# Side-chain swaps at a nanobody interface with PuuR

The nanobody covered a patch of helices and short connecting loops on PuuR, an HTH-type transcriptional regulator from Planctomycetaceae. All structures and binding changes described here were computed from predicted interfaces, and none was measured.

Target sequence, possibly a single domain of the protein: MTTIEEKFGKIVRQLREQQGHSQEGFASLAGVHRTYMSSIERGKVQVSIHVAQKLADALGMPLSKVFAQLEKLP

Starting nanobody: QVQLQESGGGLVQAGGSLRLSCAASGSVFNINYFGWYRQAPGKQRELVAVILGTRTYLADSVKGRFTISRDNAKNTVYLQMDSLRPEDTAVYYCNARQRSPDAESYWGQGTQVTVSS

Predicted structure:
Amino acid sequence: MTTIEEKFGKIVRQLREQQGHSQEGFASLAGVHRTYMSSIERGKVQVSIHVAQKLADALGMPLSKVFAQLEKLP
Amino acid sequence: QVQLQESGGGLVQAGGSLRLSCAASGSVFNINYFGWYRQAPGKQRELVAVILGTRTYLADSVKGRFTISRDNAKNTVYLQMDSLRPEDTAVYYCNARQRSPDAESYWGQGTQVTVSS
Repeated sequence: MTTIEEKFGKIVRQLREQQGHSQEGFASLAGVHRTYMSSIERGKVQVSIHVAQKLADALGMPLSKVFAQLEKLP
Repeated sequence: QVQLQESGGGLVQAGGSLRLSCAASGSVFNINYFGWYRQAPGKQRELVAVILGTRTYLADSVKGRFTISRDNAKNTVYLQMDSLRPEDTAVYYCNARQRSPDAESYWGQGTQVTVSS
């Protein structure tokens, strides 16, 4: 069964790629280390609300819209 | 309520430079995100650069050639475009987002950049 961490990581990766960000460039923009960014996208870590907000800020999206897209995943 | 006014577009020869400006007016006190996007005819709009607070991002296709900067006193963001190539030809759009819980997104009308070979 897909975990919430896996769904969140998948949505962040999809939005980042749709916007044309490289993973390393996006991590730098969000203020997170590139290896942590990789772990987030692969669903290997639990992220705090603070980190989720930083990622949404870097996507230029409200955090609520990010979660709305996550909730559409099977 | 935020209005964005782009300027600085035009026709330039390959290898030349242009500086785009995006002046934000209205309720600008909590803007923390500025982005530059571009759209060439028949193509999808693509991200070119972002400034978020003091952090910046540049797309791989423009790294080393473009620079994004912000003047907080003027609520103006700049895109310095050097070593321009014909493939940089597009309408360039400024995007801004307020920090607020609903994080409203605002777009300018766009400015044309045309790079001749």

Residues are numbered sequentially along each chain, not by an antibody scheme. At the start, the binder's CDR2 lay over target Leu29 and its neighbors, framework Leu47 rested against target His21, and CDR1 and CDR3 met the target loop around Gly60. Each design made one or two swaps in the template, the best binder up to that point, and was compared with it.

## CDR2 and CDR3 over target Leu29 and Gly60

Design 1 combined V50A in CDR2 with R97K in CDR3. Binder Val50 had rested on target Leu29, while Arg97 had touched target Gly60 and Met61 and hydrogen-bonded to the Gly60 backbone. Computed binding stayed about level, and the template was kept. Ala50 only grazed target His21 and Leu29, and Lys97 retained Gly60 without the hydrogen bond. Binder Tyr57 lost target Leu29, but new contacts from binder Leu47 to target Gly20 and from binder Arg55 to target Ala30 may have compensated.

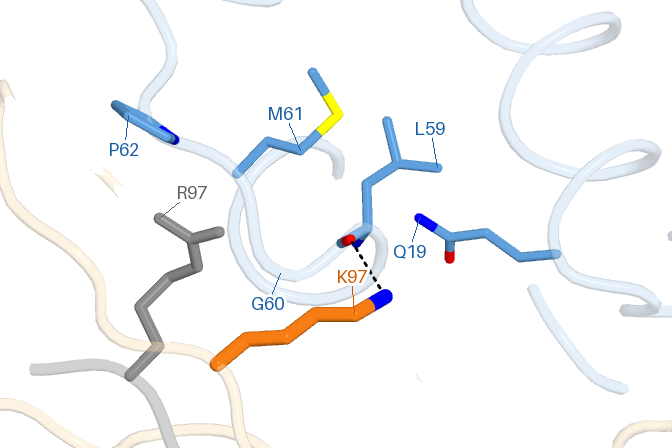
R97K beside target Leu59, Gly60 and Met61, with the old side chain in gray, the new one in orange and target residues in blue. Here and below, any dashes link polar atoms that lie close in one sampled model; only those that persist from model to model count as bonds in the text.

Design 2 made the single swap V50L, lengthening the valine that sat against target Leu29. It came out behind in the prediction, and the binder could not be placed reliably. Since leucine is also hydrophobic, limited room is a likelier cause than polarity.

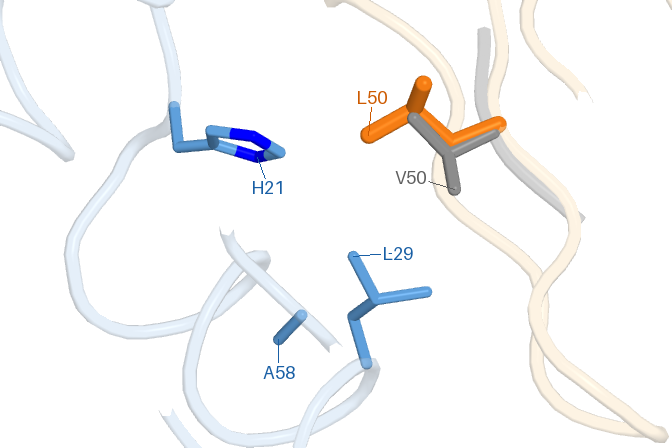
V50L with target His21, Leu29 and Ala58.

Design 3 shortened two CDR2 residues with L52A and R55V. Binder Leu52 had spanned target Leu29, Asp57 and Ala58, and Arg55 had lain along target Leu29 and Gly31. Computed binding fell sharply, leaving no dependable model of the complex. The pair may have removed too much cover from Leu29, though the two effects could not be separated.

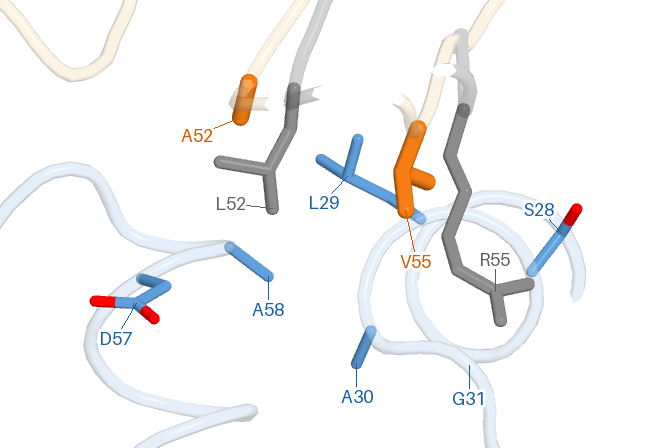
L52A and R55V near target Leu29, Gly31, Asp57 and Ala58.

Design 4 introduced V50R and Y57R. Both original CDR2 residues had touched target Leu29, and Tyr57 had also contacted target His21 and Gly25 and hydrogen-bonded to the backbone of Gly20 and Ser22. The pair was expected to hurt badly, and the binder's position became uncertain. Two long, positive side chains were probably hard to accommodate beside a hydrophobic residue.

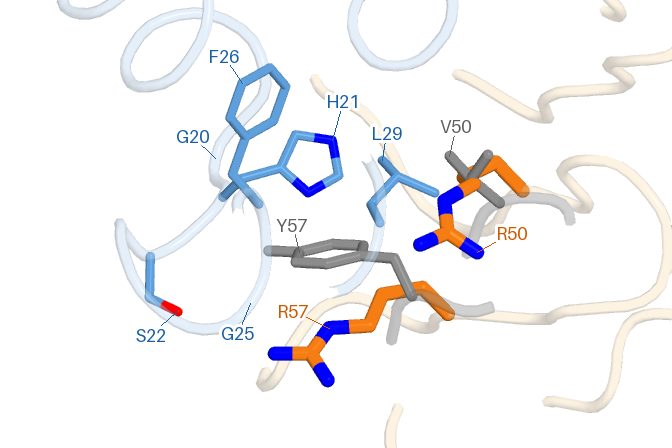
V50R and Y57R near target His21, Ser22, Gly25 and Leu29.

Design 5 carried A103F in CDR3, where the alanine had only brushed target Pro62. Predicted binding was essentially unchanged, so the swap was not retained. The ring lay against target Gly60, Met61 and Pro62, and binder Arg97 gained a hydrogen bond to the target Leu59 backbone. This edge evidently had room for bulk without rewarding it.

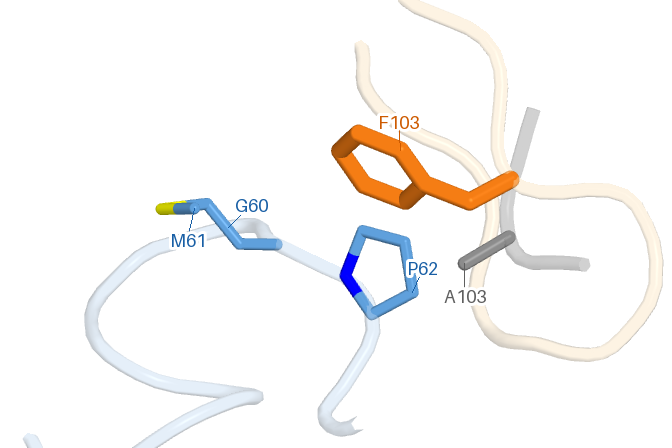
A103F with target Gly60, Met61 and Pro62.

In design 6, R55I replaced the arginine lying along target Leu29 and Gly31. Computed binding went down, and no trustworthy arrangement emerged. Isoleucine branches close to the backbone, as does the valine of design 3, and that shape may suit this part of CDR2 poorly.

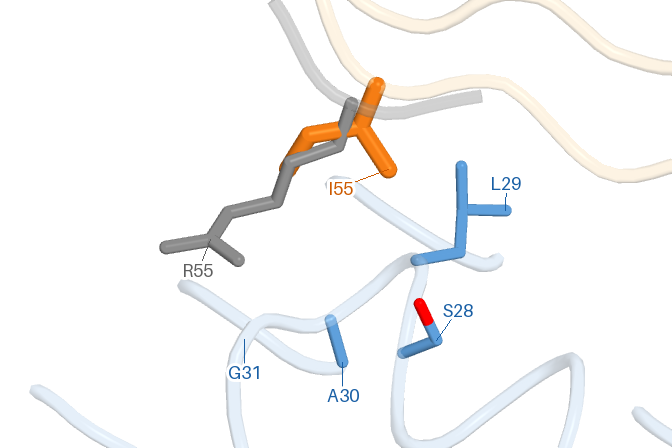
R55I beside target Ser28, Leu29, Ala30 and Gly31.

Design 7 used L52Y at the leucine bridging target Leu29, Asp57 and Ala58. The prediction put it behind the template and could not settle how it docked. A large, rigid ring may have fitted this spot less well than leucine.

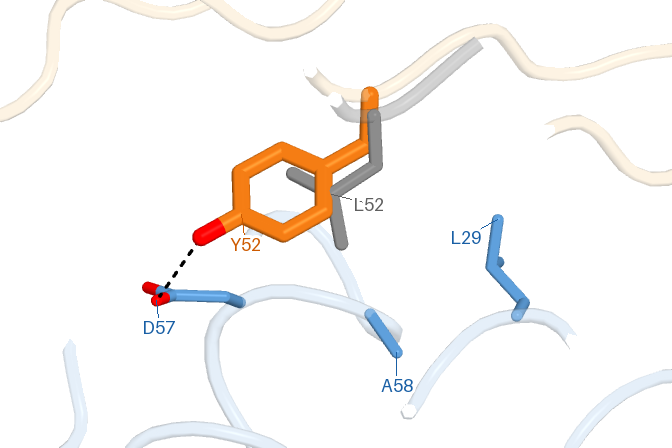
L52Y with target Leu29, Asp57 and Ala58.

Design 8 returned to the arginine over target Leu29 and Gly31 with R55P. Computed binding hardly moved, and the template stood. Pro55 kept Leu29 but not Gly31, and binder Arg97 again bonded to the target Leu59 backbone. Neither the charge nor the reach of Arg55 seemed essential, so the loss with isoleucine more likely reflected shape.

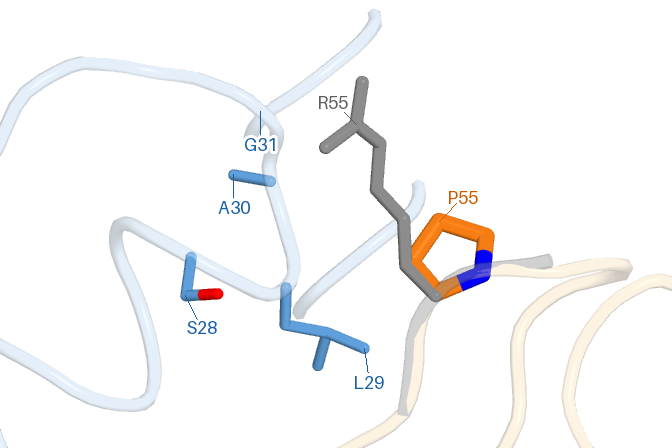
R55P beside target Ser28, Leu29, Ala30 and Gly31.

## The target surface around His21 and Gln19

Design 9 made the swap Y57E. The binder's tyrosine had covered target His21, Gly25 and Leu29 and hydrogen-bonded to the backbone of Gly20 and Ser22. Computed binding rose substantially, and this design became the template. Glu57 still touched His21, Gly25 and Leu29, but traded the backbone bonds for a hydrogen bond to His21 itself. A carboxylate is a good partner for a histidine ring, which probably explains the gain. The bond from binder Arg97 to target Leu59 also appeared, but it had brought no predicted benefit in designs 5 and 8.

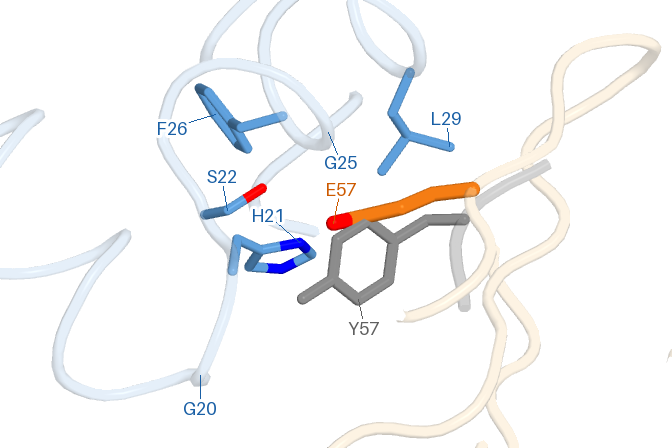
Y57E with target Gly20, His21, Ser22, Gly25 and Leu29.

Design 10 paired Y33R in CDR1 with D102E in CDR3. In the template, binder Tyr33 had rested against target Ala58 and Gly60, and Asp102 had made no lasting contact. The design came out ahead in the prediction, and both swaps were carried forward. Arg33 hydrogen-bonded to target Gln19, His21 and the Ala58 backbone while lying against Leu59 and Gly60. Glu102 merely skimmed target Lys65. Arginine's long reach and multiple donor groups could link these separate stretches of target, although neither swap was tested alone.

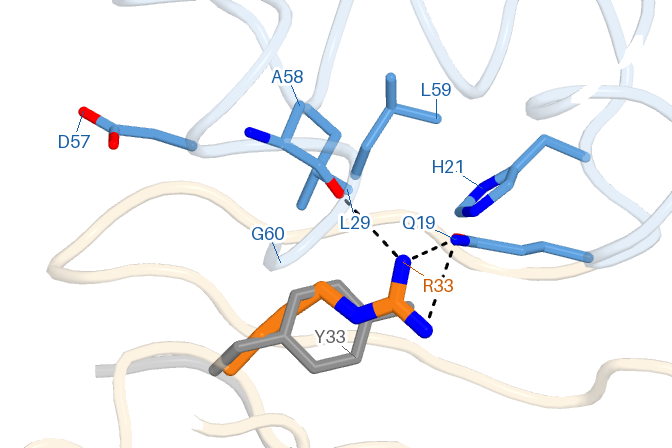
Y33R with target Gln19, His21, Ala58, Leu59 and Gly60.

Design 11 brought together I51T and P101G. Binder Ile51 had made marginal contact with target Leu29, as had Pro101 with target Lys65. These swaps were expected to hurt. Thr51 lost regular contact with the target, and Gly101 only brushed target Pro62. The template's hydrogen bonds from binder Arg33 and framework Tyr37 to target Gln19 disappeared, along with its salt bridge from binder Arg99 to target Asp57. The old residues may have helped hold their loops in shape.

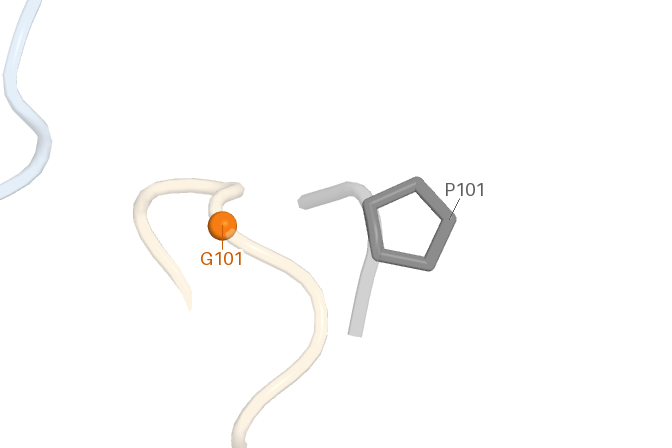
P101G, with the old binder laid onto the new pose and no target residue near enough to draw.

Design 12 altered CDR2 with L52I and T56N. Binder Leu52 had contacted target Leu29, Asp57 and Ala58, while Thr56 had grazed target Ser28 and Leu29. Computed binding dropped steeply. Ile52 no longer reached Asp57, and Asn56 kept only a faint contact with Leu29. Both bonds to target Gln19 were lost, as was the contact between binder Leu47 and target Gly20. Small changes in CDR2 had apparently altered how the whole binder was seated.

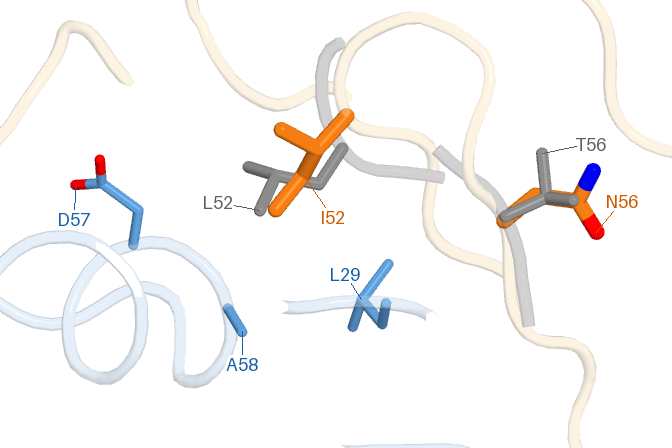
L52I and T56N near target Leu29, Asp57 and Ala58.

Design 13 combined R33G with R55K. Binder Arg33 had bonded to target Gln19, His21 and Ala58, and Arg55 had lain along target Leu29 and Gly31. It finished far behind in the prediction. Lys55 preserved both of its contacts, whereas Gly33 had no consistent hold on the target. A new bond from binder Arg97 to the target Ala58 backbone did not make up the difference. Losing the Arg33 side chain was the likelier cause, though this pair did not isolate it.

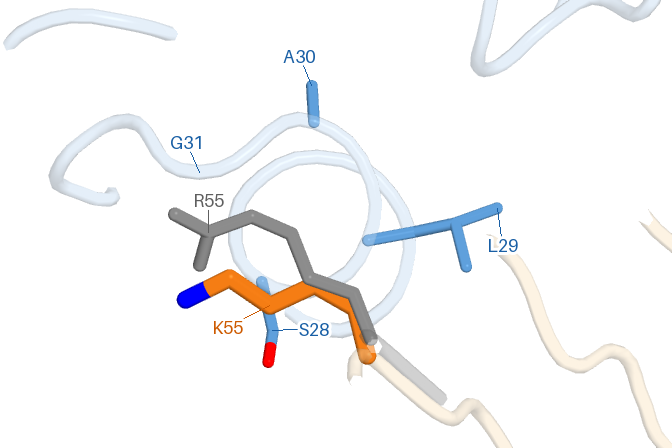
R55K beside target Ser28, Leu29, Ala30 and Gly31.

Design 14 contained E57L and E102W. Binder Glu57 had hydrogen-bonded to target His21, and Glu102 had lightly touched target Lys65. Computed binding went down, and the binder shifted on the target. Leu57 still covered target His21, Gly25 and Leu29 but could not form the hydrogen bond, while Trp102 skimmed target Pro62. Binder Arg33 and Arg97 found new polar contacts with target Asp57, and Arg97 with the Met61 backbone, but the Gln19 bonds and the Leu47 contact with target Gly20 were lost. This suggested that hydrophobic contact alone was not enough at binder position 57, although the tryptophan may have contributed.

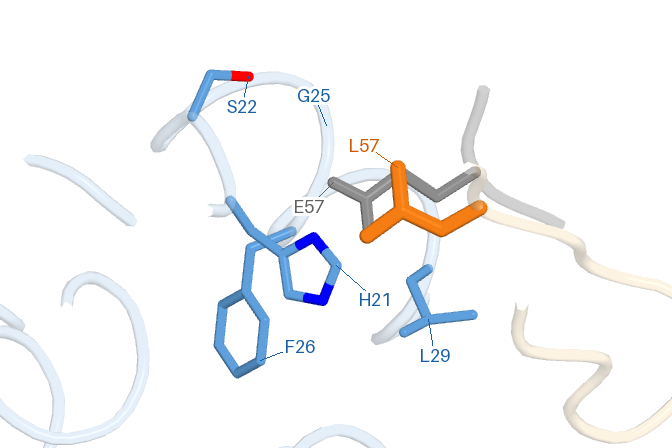
E57L with target His21, Gly25 and Leu29.

Design 15 made the swaps I51A and A103D. Binder Ile51 had grazed target Leu29, and Ala103 had rested on target Pro62 in this template. The prediction placed it behind. Ala51 had no stable contact, Asp103 stayed against Pro62, and binder Arg97 picked up target Met61. As in design 11, replacing Ile51 coincided with losing both bonds to target Gln19. That pointed to a supporting role for the isoleucine, though a charge beside Pro62 may also have been unfavorable.

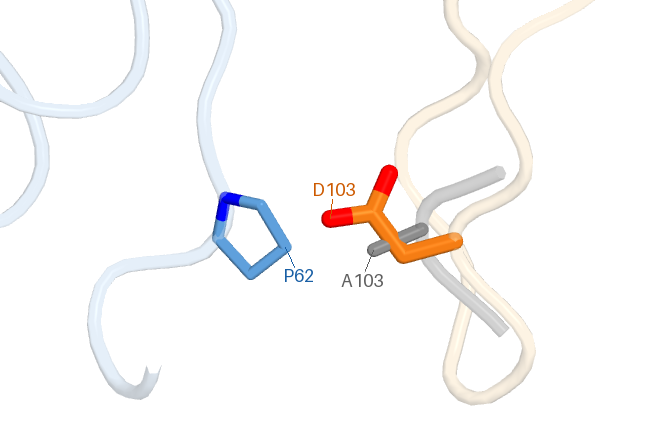
A103D with target Pro62, the old binder laid onto the new pose.

## CDR2 over target Leu29, and the rim of the interface

Design 16 joined V50W to E57I. Both old residues had touched target Leu29, and binder Glu57 had also bonded to target His21. Computed binding fell heavily, and the model found no reliable placement. Tryptophan probably crowded a position where even leucine had fared poorly, while isoleucine removed the hydrogen-bonding partner for His21.

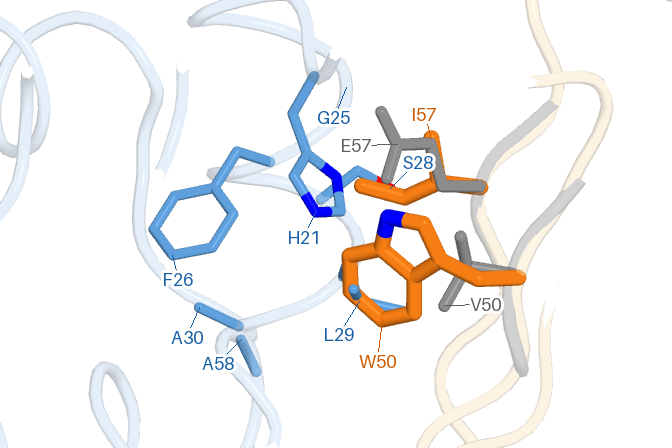
V50W and E57I near target His21, Gly25, Leu29 and Ala58, with the variant laid onto the earlier design's pose.

Design 17 placed a charge with L52D, where the leucine had touched target Leu29, Asp57 and Ala58. It drew roughly even in the prediction and was not adopted. The binder took a different pose, in which Asp52 had no persistent target contact. The result therefore did not show that aspartate could stand in for leucine in the original arrangement.

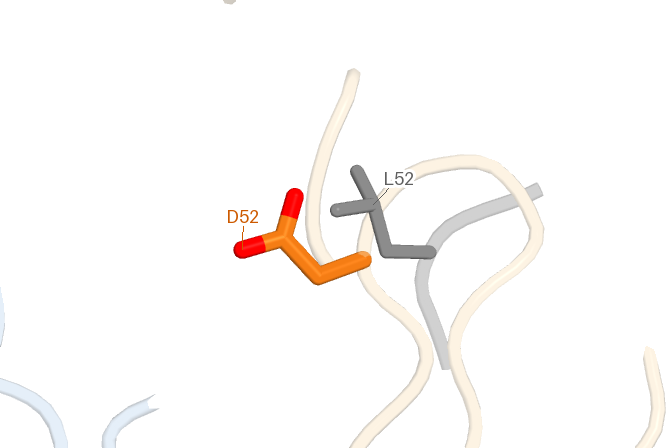
L52D, with the old binder laid onto the new pose and no target residue within drawing range.

Design 18 introduced N32R in CDR1 and S105E in CDR3. Binder Asn32 had brushed target Asp57 and Gly60, and Ser105 had not regularly touched the target. Computed binding went up, and both swaps entered the template. Neither new side chain engaged the target consistently, but binder Glu104 gained a salt bridge to target Lys65. An indirect effect on loop position or local charge was possible, since direct contacts from the swapped residues did not explain the gain.

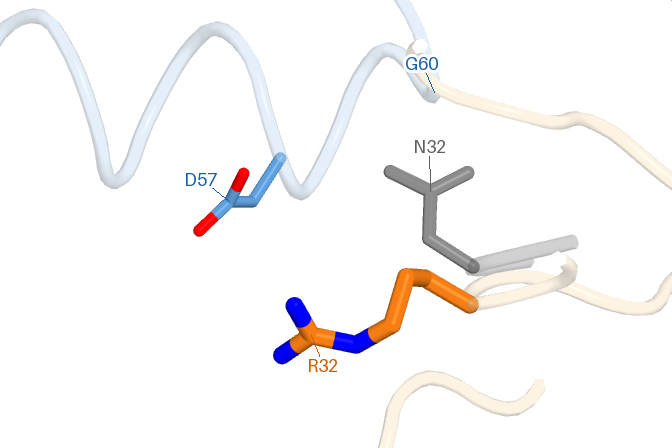
N32R with target Asp57 and Gly60.

Design 19 combined L52F and R55V. Binder Leu52 had covered target Leu29, Asp57 and Ala58, and Arg55 had covered target Leu29 and Gly31. The pair was expected to hurt considerably. Phe52 kept the leucine's partners, but Val55 held only Leu29. Binder Glu57 lost target Leu29, and the salt bridge from binder Glu104 to target Lys65 broke. A ring at position 52 and a branched residue at 55 had each lowered predicted binding alone, so both may have contributed.

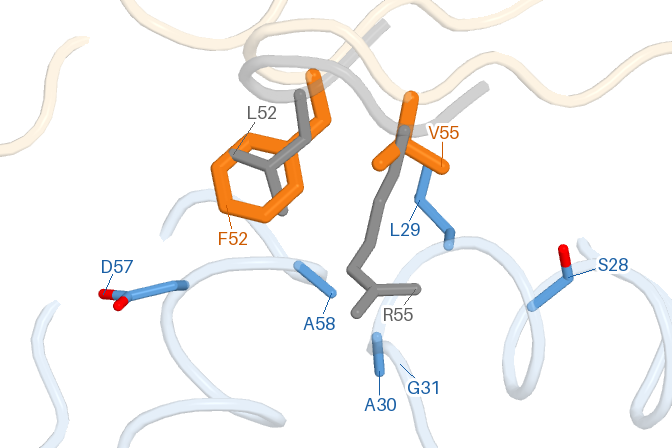
L52F and R55V near target Leu29, Gly31, Asp57 and Ala58.

## The complete interface

Design 18 was the best overall, far ahead of the starting nanobody in predicted binding and with a confidently modelled interface. It carried N32R, Y33R, Y57E, D102E and S105E.

Final nanobody: QVQLQESGGGLVQAGGSLRLSCAASGSVFNIRRFGWYRQAPGKQRELVAVILGTRTELADSVKGRFTISRDNAKNTVYLQMDSLRPEDTAVYYCNARQRSPEAEEYWGQGTQVTVSS

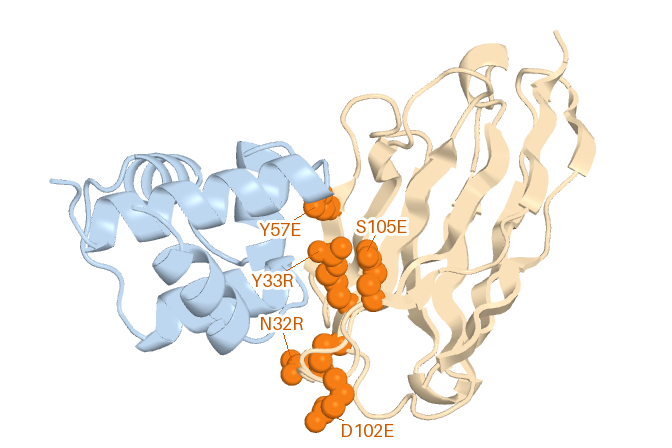
The whole final complex, with the target in pale blue, the binder in pale orange and the side chains that differ from the start as orange spheres.

The predictions favored a polar network around target His21 and Gln19. The clearest preference was for glutamate at binder position 57, hydrogen-bonding to His21. Arginine at binder position 33 was also favored, though on evidence from paired swaps. It bonded to both target residues and to the backbone of target Ala58 and Leu59. Framework Tyr37 and Leu47 supported this region, and several designs with lower computed binding had lost the Gln19 bonds.

Over target Leu29, the predictions favored a close hydrophobic fit from binder Val50 and Leu52, with Ile51 retained between them. Binder position 55 accepted arginine or proline. At the rim, CDR3 supplied complementary charges, with binder Arg99 meeting target Asp57 and Glu104 meeting target Lys65. Binder Arg97 lay against target Gln19 and Gly60, and Pro101 against target Pro62.

The predictions argued against anything larger than valine at binder position 50, aromatic rings at 52 and isoleucine at 55. In paired swaps, they also disfavored valine at 55, glycine at 33, and leucine, isoleucine or arginine at 57. Added bulk at 103 brought no computed benefit, so extra contact area alone was not what this surface favored.